A binder for this site had to satisfy two kinds of chemistry at once: the backbone hydrogen bonds offered by the edge of a β-strand, and the oily side chains of a neighbouring helix, with charged groups scattered around both. The target was a 4-oxalocrotonate tautomerase family protein from Lysobacter.

Target sequence: MPIVNIQITREGSGPGRDAATAEEKAALIRGVSQLLLDVLGKPLDSTFVVIEEVPLENWGWYGMPVPELRRRRAEEK

Starting minibinder, 91 residues: GERIERFRYRFRLRGMMVKITVTGDDDPNAELTFIIQDPPDDDDDDALKEYTLDVTRRVEPNSKTAFKEVNVYDEDGNLIDTGSGTFPDDQ

Predicted complex (target, then binder):
Amino acid sequence: MPIVNIQITREGSGPGRDAATAEEKAALIRGVSQLLLDVLGKPLDSTFVVIEEVPLENWGWYGMPVPELRRRRAEEK
Amino acid sequence: GERIERFRYRFRLRGMMVKITVTGDDDPNAELTFIIQDPPDDDDDDALKEYTLDVTRRVEPNSKTAFKEVNVYDEDGNLIDTGSGTFPDDQ
Repeated sequence: MPIVNIQITREGSGPGRDAATAEEKAALIRGVSQLLLDVLGKPLDSTFVVIEEVPLENWGWYGMPVPELRRRRAEEK
Repeated sequence: GERIERFRYRFRLRGMMVKITVTGDDDPNAELTFIIQDPPDDDDDDALKEYTLDVTRRVEPNSKTAFKEVNVYDEDGNLIDTGSGTFPDDQ
């Protein structure tokens, strides 16, 4: 019984947004569930999907929080 | 070698960082991880991106591992990431 964890940063991709929309989350759930069905034959009724939204400051990369890393990259321009 | 099957899936990953991890009691070594690390330019009014995920599976009689190779392409066909799938040890 597959368990899918999808971690996404809590940030907007357009004006006035600070998180993925409900429609975007539903599309992710459908897409990964269909992938497992098509490739692995895993039935939908036994596939579990969890989406975890992570604040940017809780997402570490390159040894620092993402907001710090993005600030450093912008300064290197 | 065995038969190779390629599967293509399109995801709308709207310029956010994404990690997808798959586990399961049927195949505890099955794992798909990919990370989008370069979000769209904030000056772009249309920051929505669609990514195509190519999954290559080697079909073997005794293998339970689903993914051999996972590649992520942007809308223009550029390779932007390689997925870390769980694969059999047979190169």

All complex structures were predicted, and every effect on binding was computed from them rather than measured. In the starting model, the binder's second strand paired with the target strand running from Ile3 to Thr9, while its first and fourth strands lay against the helix bearing the target's Leu35 and Val39.

The first trial, V22A, shortened a second-strand valine that rested on the target's Val4 and Leu36. Introduced into the starting design, it produced a loss in predicted binding. The variant could not be placed on the target with confidence, so its contacts were unknown, but alanine probably left a hydrophobic space underfilled.

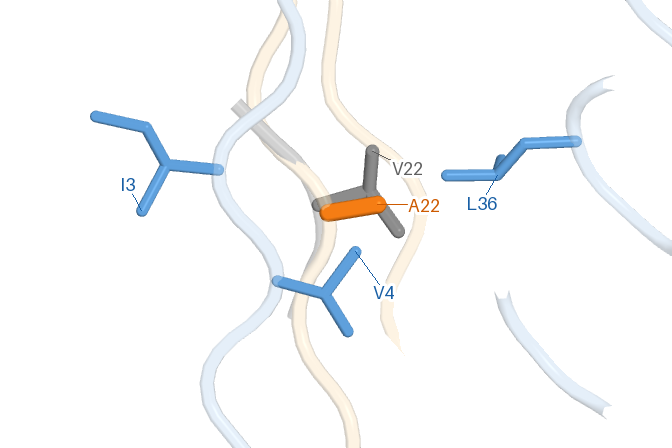
V22A beside Ile3, Val4 and Leu36, with the old side chain in gray, the new one in orange and these target residues in blue. Only one of the repeated predictions is pictured each time, with dashes for its possible hydrogen bonds; only those that persist from model to model count as bonds in the text.

G24D+D45P changed a second-strand glycine that grazed the target's Met1 and a loop aspartate with no lasting contact. Relative to the starting design, the pair made the modelled interaction stronger and was carried forward. The new Asp24 hydrogen-bonded to the Met1 backbone and formed a salt bridge with the target's Lys42, while binder Asp25 gained a backbone bond to Met1. Pro45 found no steady partner, making Asp24 the likelier contributor, though neither edit was tested alone.

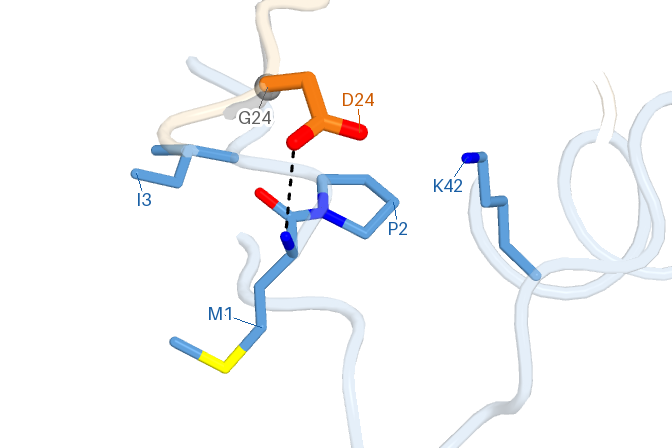
G24D with the target's Met1, Pro2, Ile3 and Lys42.

M17G removed a second-strand side chain that lay against the target's Thr9, Trp59, Trp61 and Val66. Our calculations indicated that it was roughly neutral toward complex formation, and methionine stayed. Glycine lost the packing but kept the backbone bonds to Thr9, suggesting that strand pairing mattered more here than the side chain.

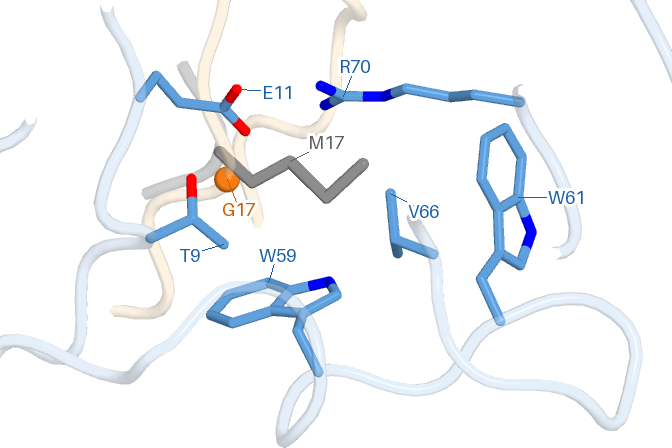
M17G among the target's Thr9, Trp59, Trp61 and Val66.

D38P replaced a binder loop aspartate that had no consistent contact with the target. On a quick computed pass, it seemed to help binding, and it was kept. The proline only brushed the target's Trp61, but binder Pro40 now met the target's Trp61 and Leu69, and binder Asp41 reached its Arg73. Proline restricts the backbone and may have held the loop in a useful shape, outweighing contacts lost elsewhere.

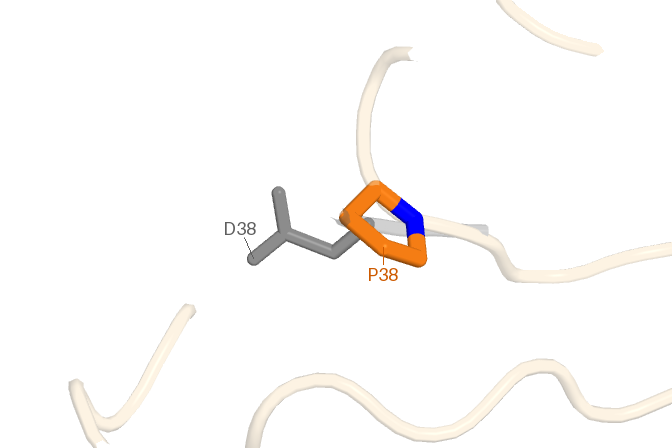
D38P, with no target residue near enough to be drawn.

T23F altered a threonine that paired with the target's Ile3 through its backbone and also hydrogen-bonded to it through its side chain. In the best design so far, it produced a loss in expected binding and was dropped. Phenylalanine preserved only the backbone pairing, so the missing hydroxyl was a plausible cause.

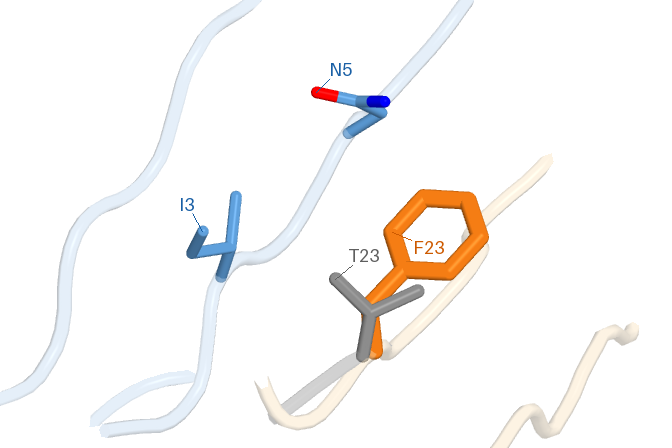
T23F next to the target's Ile3 and Asn5.

D26N+F87P changed a loop aspartate bonded to the backbone of the target's Met1 and a sixth-strand phenylalanine resting on its Leu40. The predicted interaction became neither stronger nor weaker, and the pair was set aside. Both contacts faded, as did those of binder Asp25 with Met1, while binder Asp24 settled against the target's Met1 and Pro2. Gains may have offset losses.

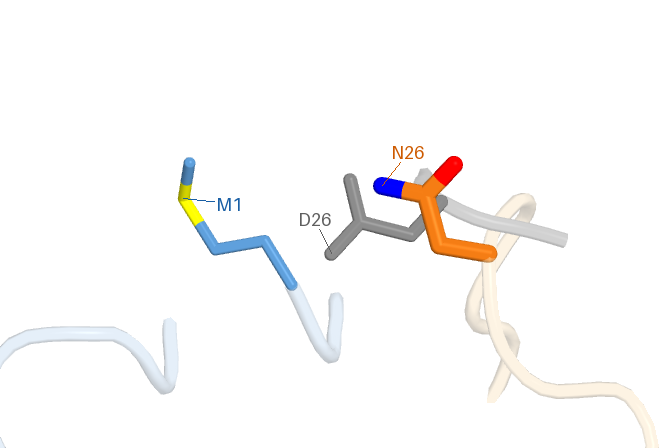
D26N near the target's Met1.

R57N shortened a fourth-strand arginine that lay along the target's Val39 and hydrogen-bonded to its backbone. The calculations indicated that this disfavored complex formation, so arginine remained. Asparagine hardly reached Val39, and binder Gln91 lost contact with the target's Gly41. The shorter side chain presumably could not span the gap.

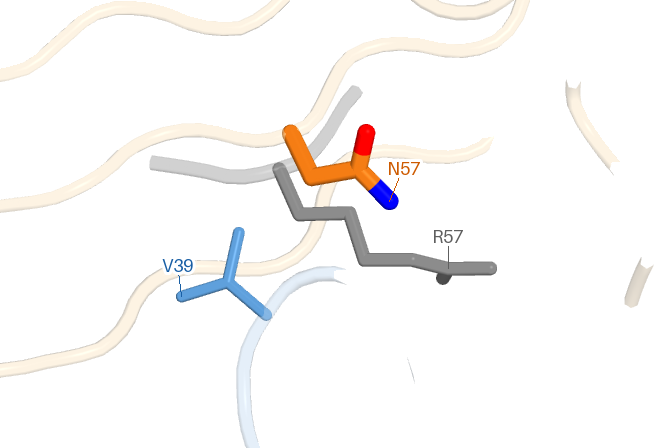
R57N beside the target's Val39.

D41E+R57M revisited that arginine and also lengthened the loop aspartate touching the target's Arg73. At first pass, the pair seemed to hurt predicted binding badly, and it was discarded. Both new residues only skimmed their partners, although binder Asp43 gained a salt bridge to the target's Arg70. Methionine, like asparagine, lacked the bond to Val39, a likely cost that could not be separated from the effect of D41E.

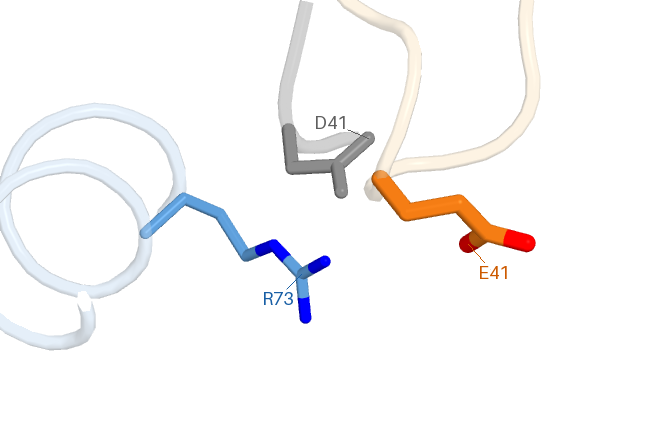
D41E beside the target's Arg73.

F7K+V18I changed a first-strand phenylalanine lying on the target's Asp38 and Val39 and a second-strand valine against its Ile8. Introduced into the best design so far, the pair produced a large loss in modelled binding and was rejected. Lys7 retained only Val39, while Ile18 added the target's Leu28. A charge beside an oily surface or crowding by isoleucine could each have been responsible.

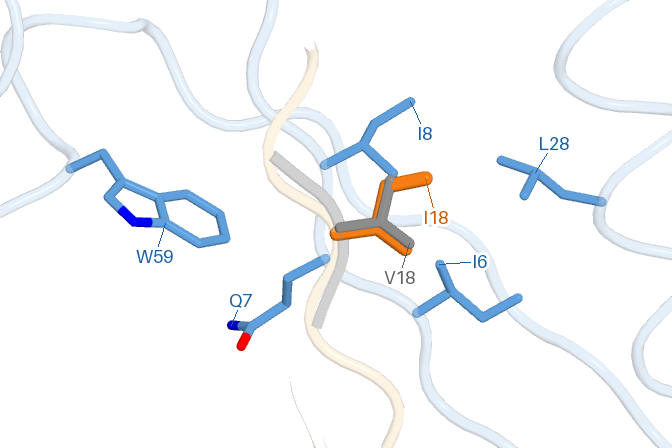
V18I with the target's Ile6, Gln7, Ile8, Leu28 and Trp59.

Q37G+P40D altered two binder loop residues that leaned on the target's Trp61, the proline also touching its Tyr62 and Leu69. Relative to the best design so far, the computed interaction was weaker, and neither edit was kept. Both positions lost steady contact, and binder Met17 left Trp61 too. Uncovering this aromatic patch probably explained the decline, though each edit's share was unknown.

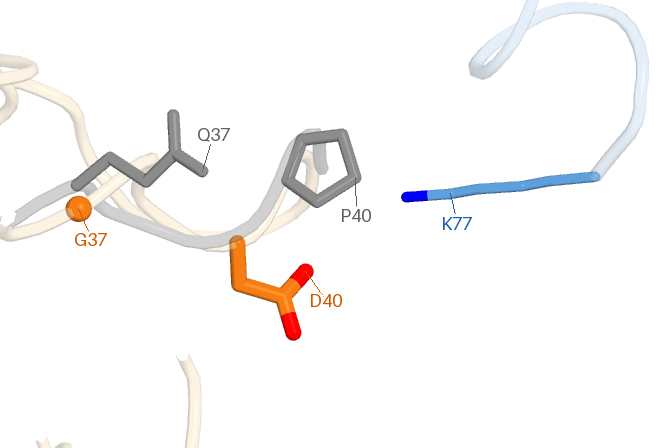
Q37G+P40D with the target's Lys77, the old binder laid onto the new pose.

D24Y replaced the aspartate that engaged the target's Met1 backbone and Lys42. Our calculations indicated that it strongly disfavored complex formation, and aspartate stayed. No reliable bound arrangement emerged. Tyrosine removed the negative charge and added a bulky ring, which may have fitted poorly where glycine and aspartate had both been accommodated.

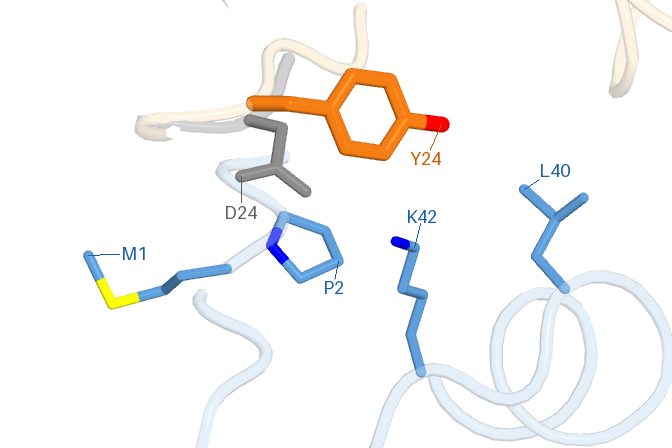
D24Y with the target's Met1, Pro2, Leu40 and Lys42.

T21N changed a second-strand threonine whose backbone paired with the target's Asn5. A quick look at the prediction suggested that it helped binding, and it joined the best design so far. Asparagine made the same backbone bond, so the contacts did not explain the gain.

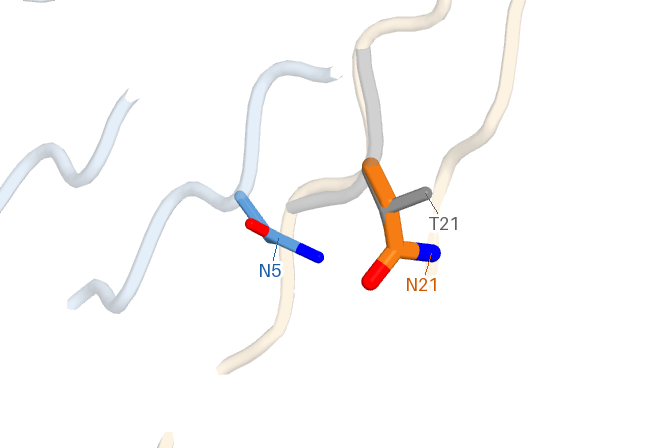
T21N opposite the target's Asn5.

L53V trimmed a fourth-strand leucine in only marginal contact with the target's Leu35. The edit produced a loss in predicted binding and was not retained. Valine touched Leu35 just as lightly, but amid other shifts, binder Arg57 and Gln91 lost their hydrogen bonds to the backbone of the target's Val39 and Asp38. Leucine may have supported the interface indirectly by positioning its neighbours.

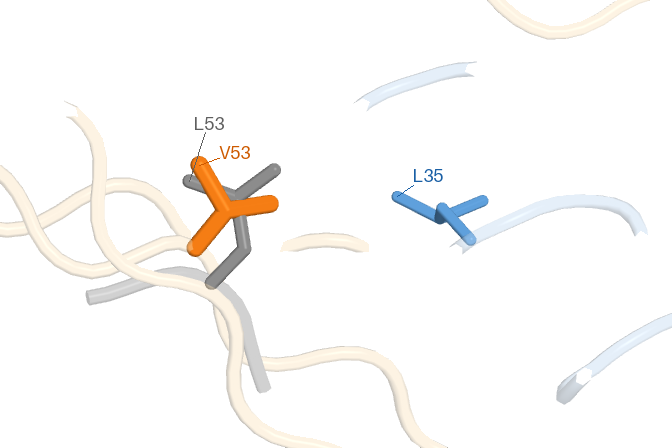
L53V near the target's Leu35.

Q37F put an aromatic ring in place of the loop glutamine resting on the target's Trp61. It made the modelled interaction much weaker, and glutamine remained. Phenylalanine still met Trp61, but binder Met17 lost that contact and binder Pro40 left the target's Tyr62. The ring may have displaced neighbours that glutamine had left room for.

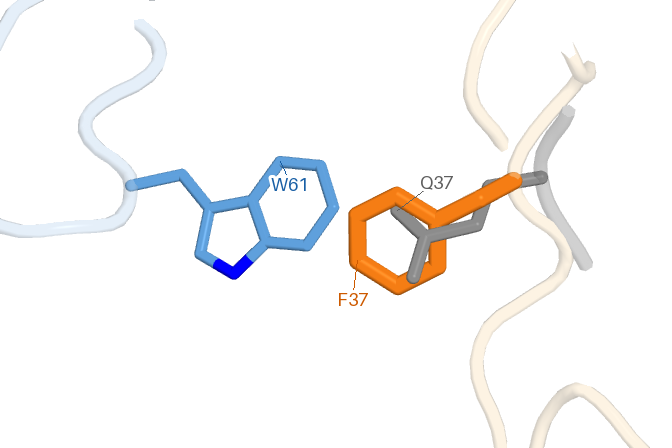
Q37F against the target's Trp61.

Y9R replaced a first-strand tyrosine that covered the target's Leu35, Asp38 and Val39 and hydrogen-bonded to that aspartate. By our calculations it heavily disfavored complex formation, and it was dropped. The variant had no trustworthy placement on the target. Although arginine can pair with aspartate, it probably could not substitute for the ring's fit against the helix.

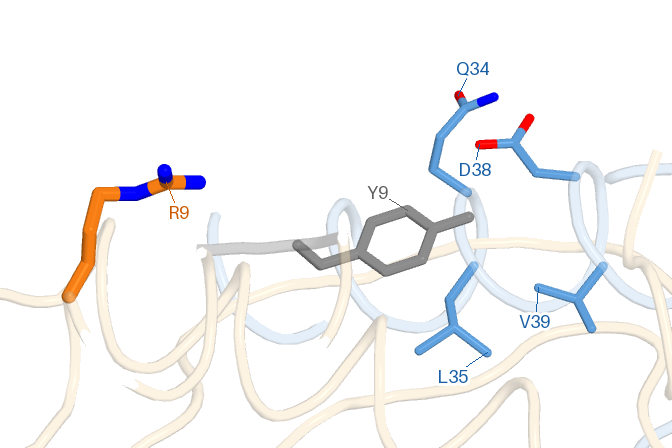
Y9R laid onto the earlier design's pose, with the target's Gln34, Leu35, Asp38 and Val39.

K68L changed a fifth-strand lysine that lay against the target's Val39 and Leu40. On a quick pass, it seemed to help predicted binding, and it was carried forward. Leucine kept both partners and likely suited them better by offering hydrocarbon without a charge. Contacts also shifted elsewhere, including a new backbone bond between binder Gly15 and the target's Glu11.

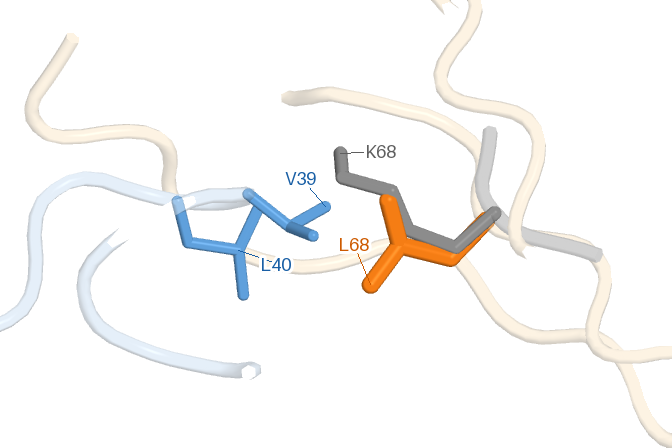
K68L beside the target's Val39 and Leu40.

D25N neutralized a loop aspartate that touched and hydrogen-bonded to the target's Met1. Introduced into the best design so far, it produced no net change in computed binding and was not adopted. Asparagine kept the backbone pairing with Met1 and traded the other contacts for one with the target's Ile3, suggesting that this charge was dispensable.

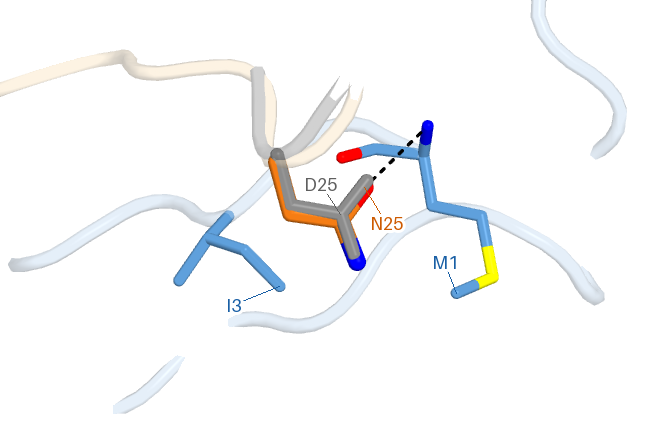
D25N with the target's Met1 and Ile3.

Q91M altered the binder's terminal glutamine, which lay along the target's Val39, Leu40 and Gly41 and bonded to the backbone of its Asp38 and Leu40. The predicted interaction was neither stronger nor weaker, so glutamine stayed. Methionine lost only the bond to Asp38, which apparently contributed little on balance.

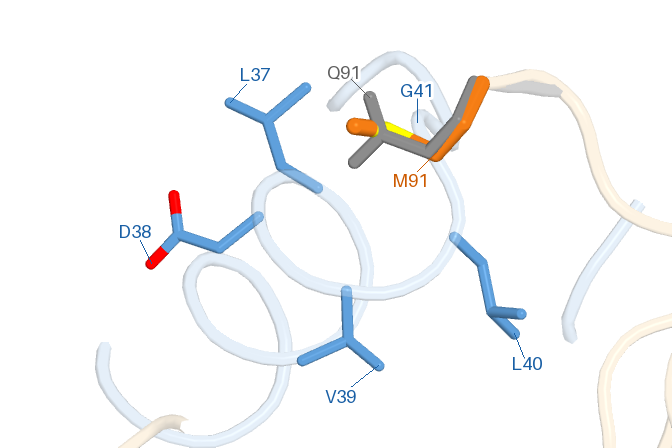
Q91M alongside the target's Leu37 through Gly41.

The best design overall carried T21N+G24D+D38P+D45P+K68L. It was predicted to bind far better than the start, and its interface was modelled with confidence.

Final sequence: GERIERFRYRFRLRGMMVKINVTDDDDPNAELTFIIQPPPDDDDPDALKEYTLDVTRRVEPNSKTAFLEVNVYDEDGNLIDTGSGTFPDDQ

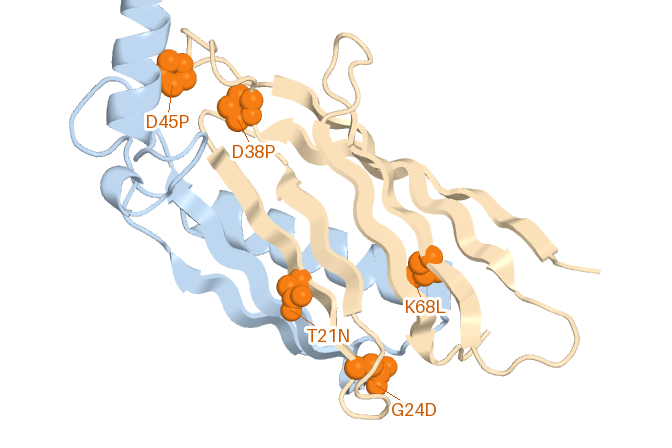
The whole final complex, with the target in pale blue, the binder in pale orange and side chains that differ from the start as orange spheres.

Taken together, the predictions favored a binder whose second strand paired with the target's strand edge through the backbone at positions 17, 19, 21 and 23. Along that binder strand, they preferred asparagine at 21, valine's hydrophobic bulk at 22, threonine's hydroxyl at 23 and a compact acid at 24, within reach of the target's Met1 and Lys42. Against the target helix, they favored the binder's aromatic Tyr9, its long hydrogen-bond donor Arg57, and leucines at 53 and 68. Near the target's Trp61, they favored a binder loop containing Gln37, Pro38 and Pro40.

Binder positions 17, 25 and 91 tolerated the substitutions tried. The changes to avoid, according to the models, were aromatic rings at 23, 24 or 37, smaller side chains at 22, 53 or 57, and arginine at 9. New charges at 7 and 40, both beside hydrophobic target residues, were also suspect, although each was tested only alongside another edit.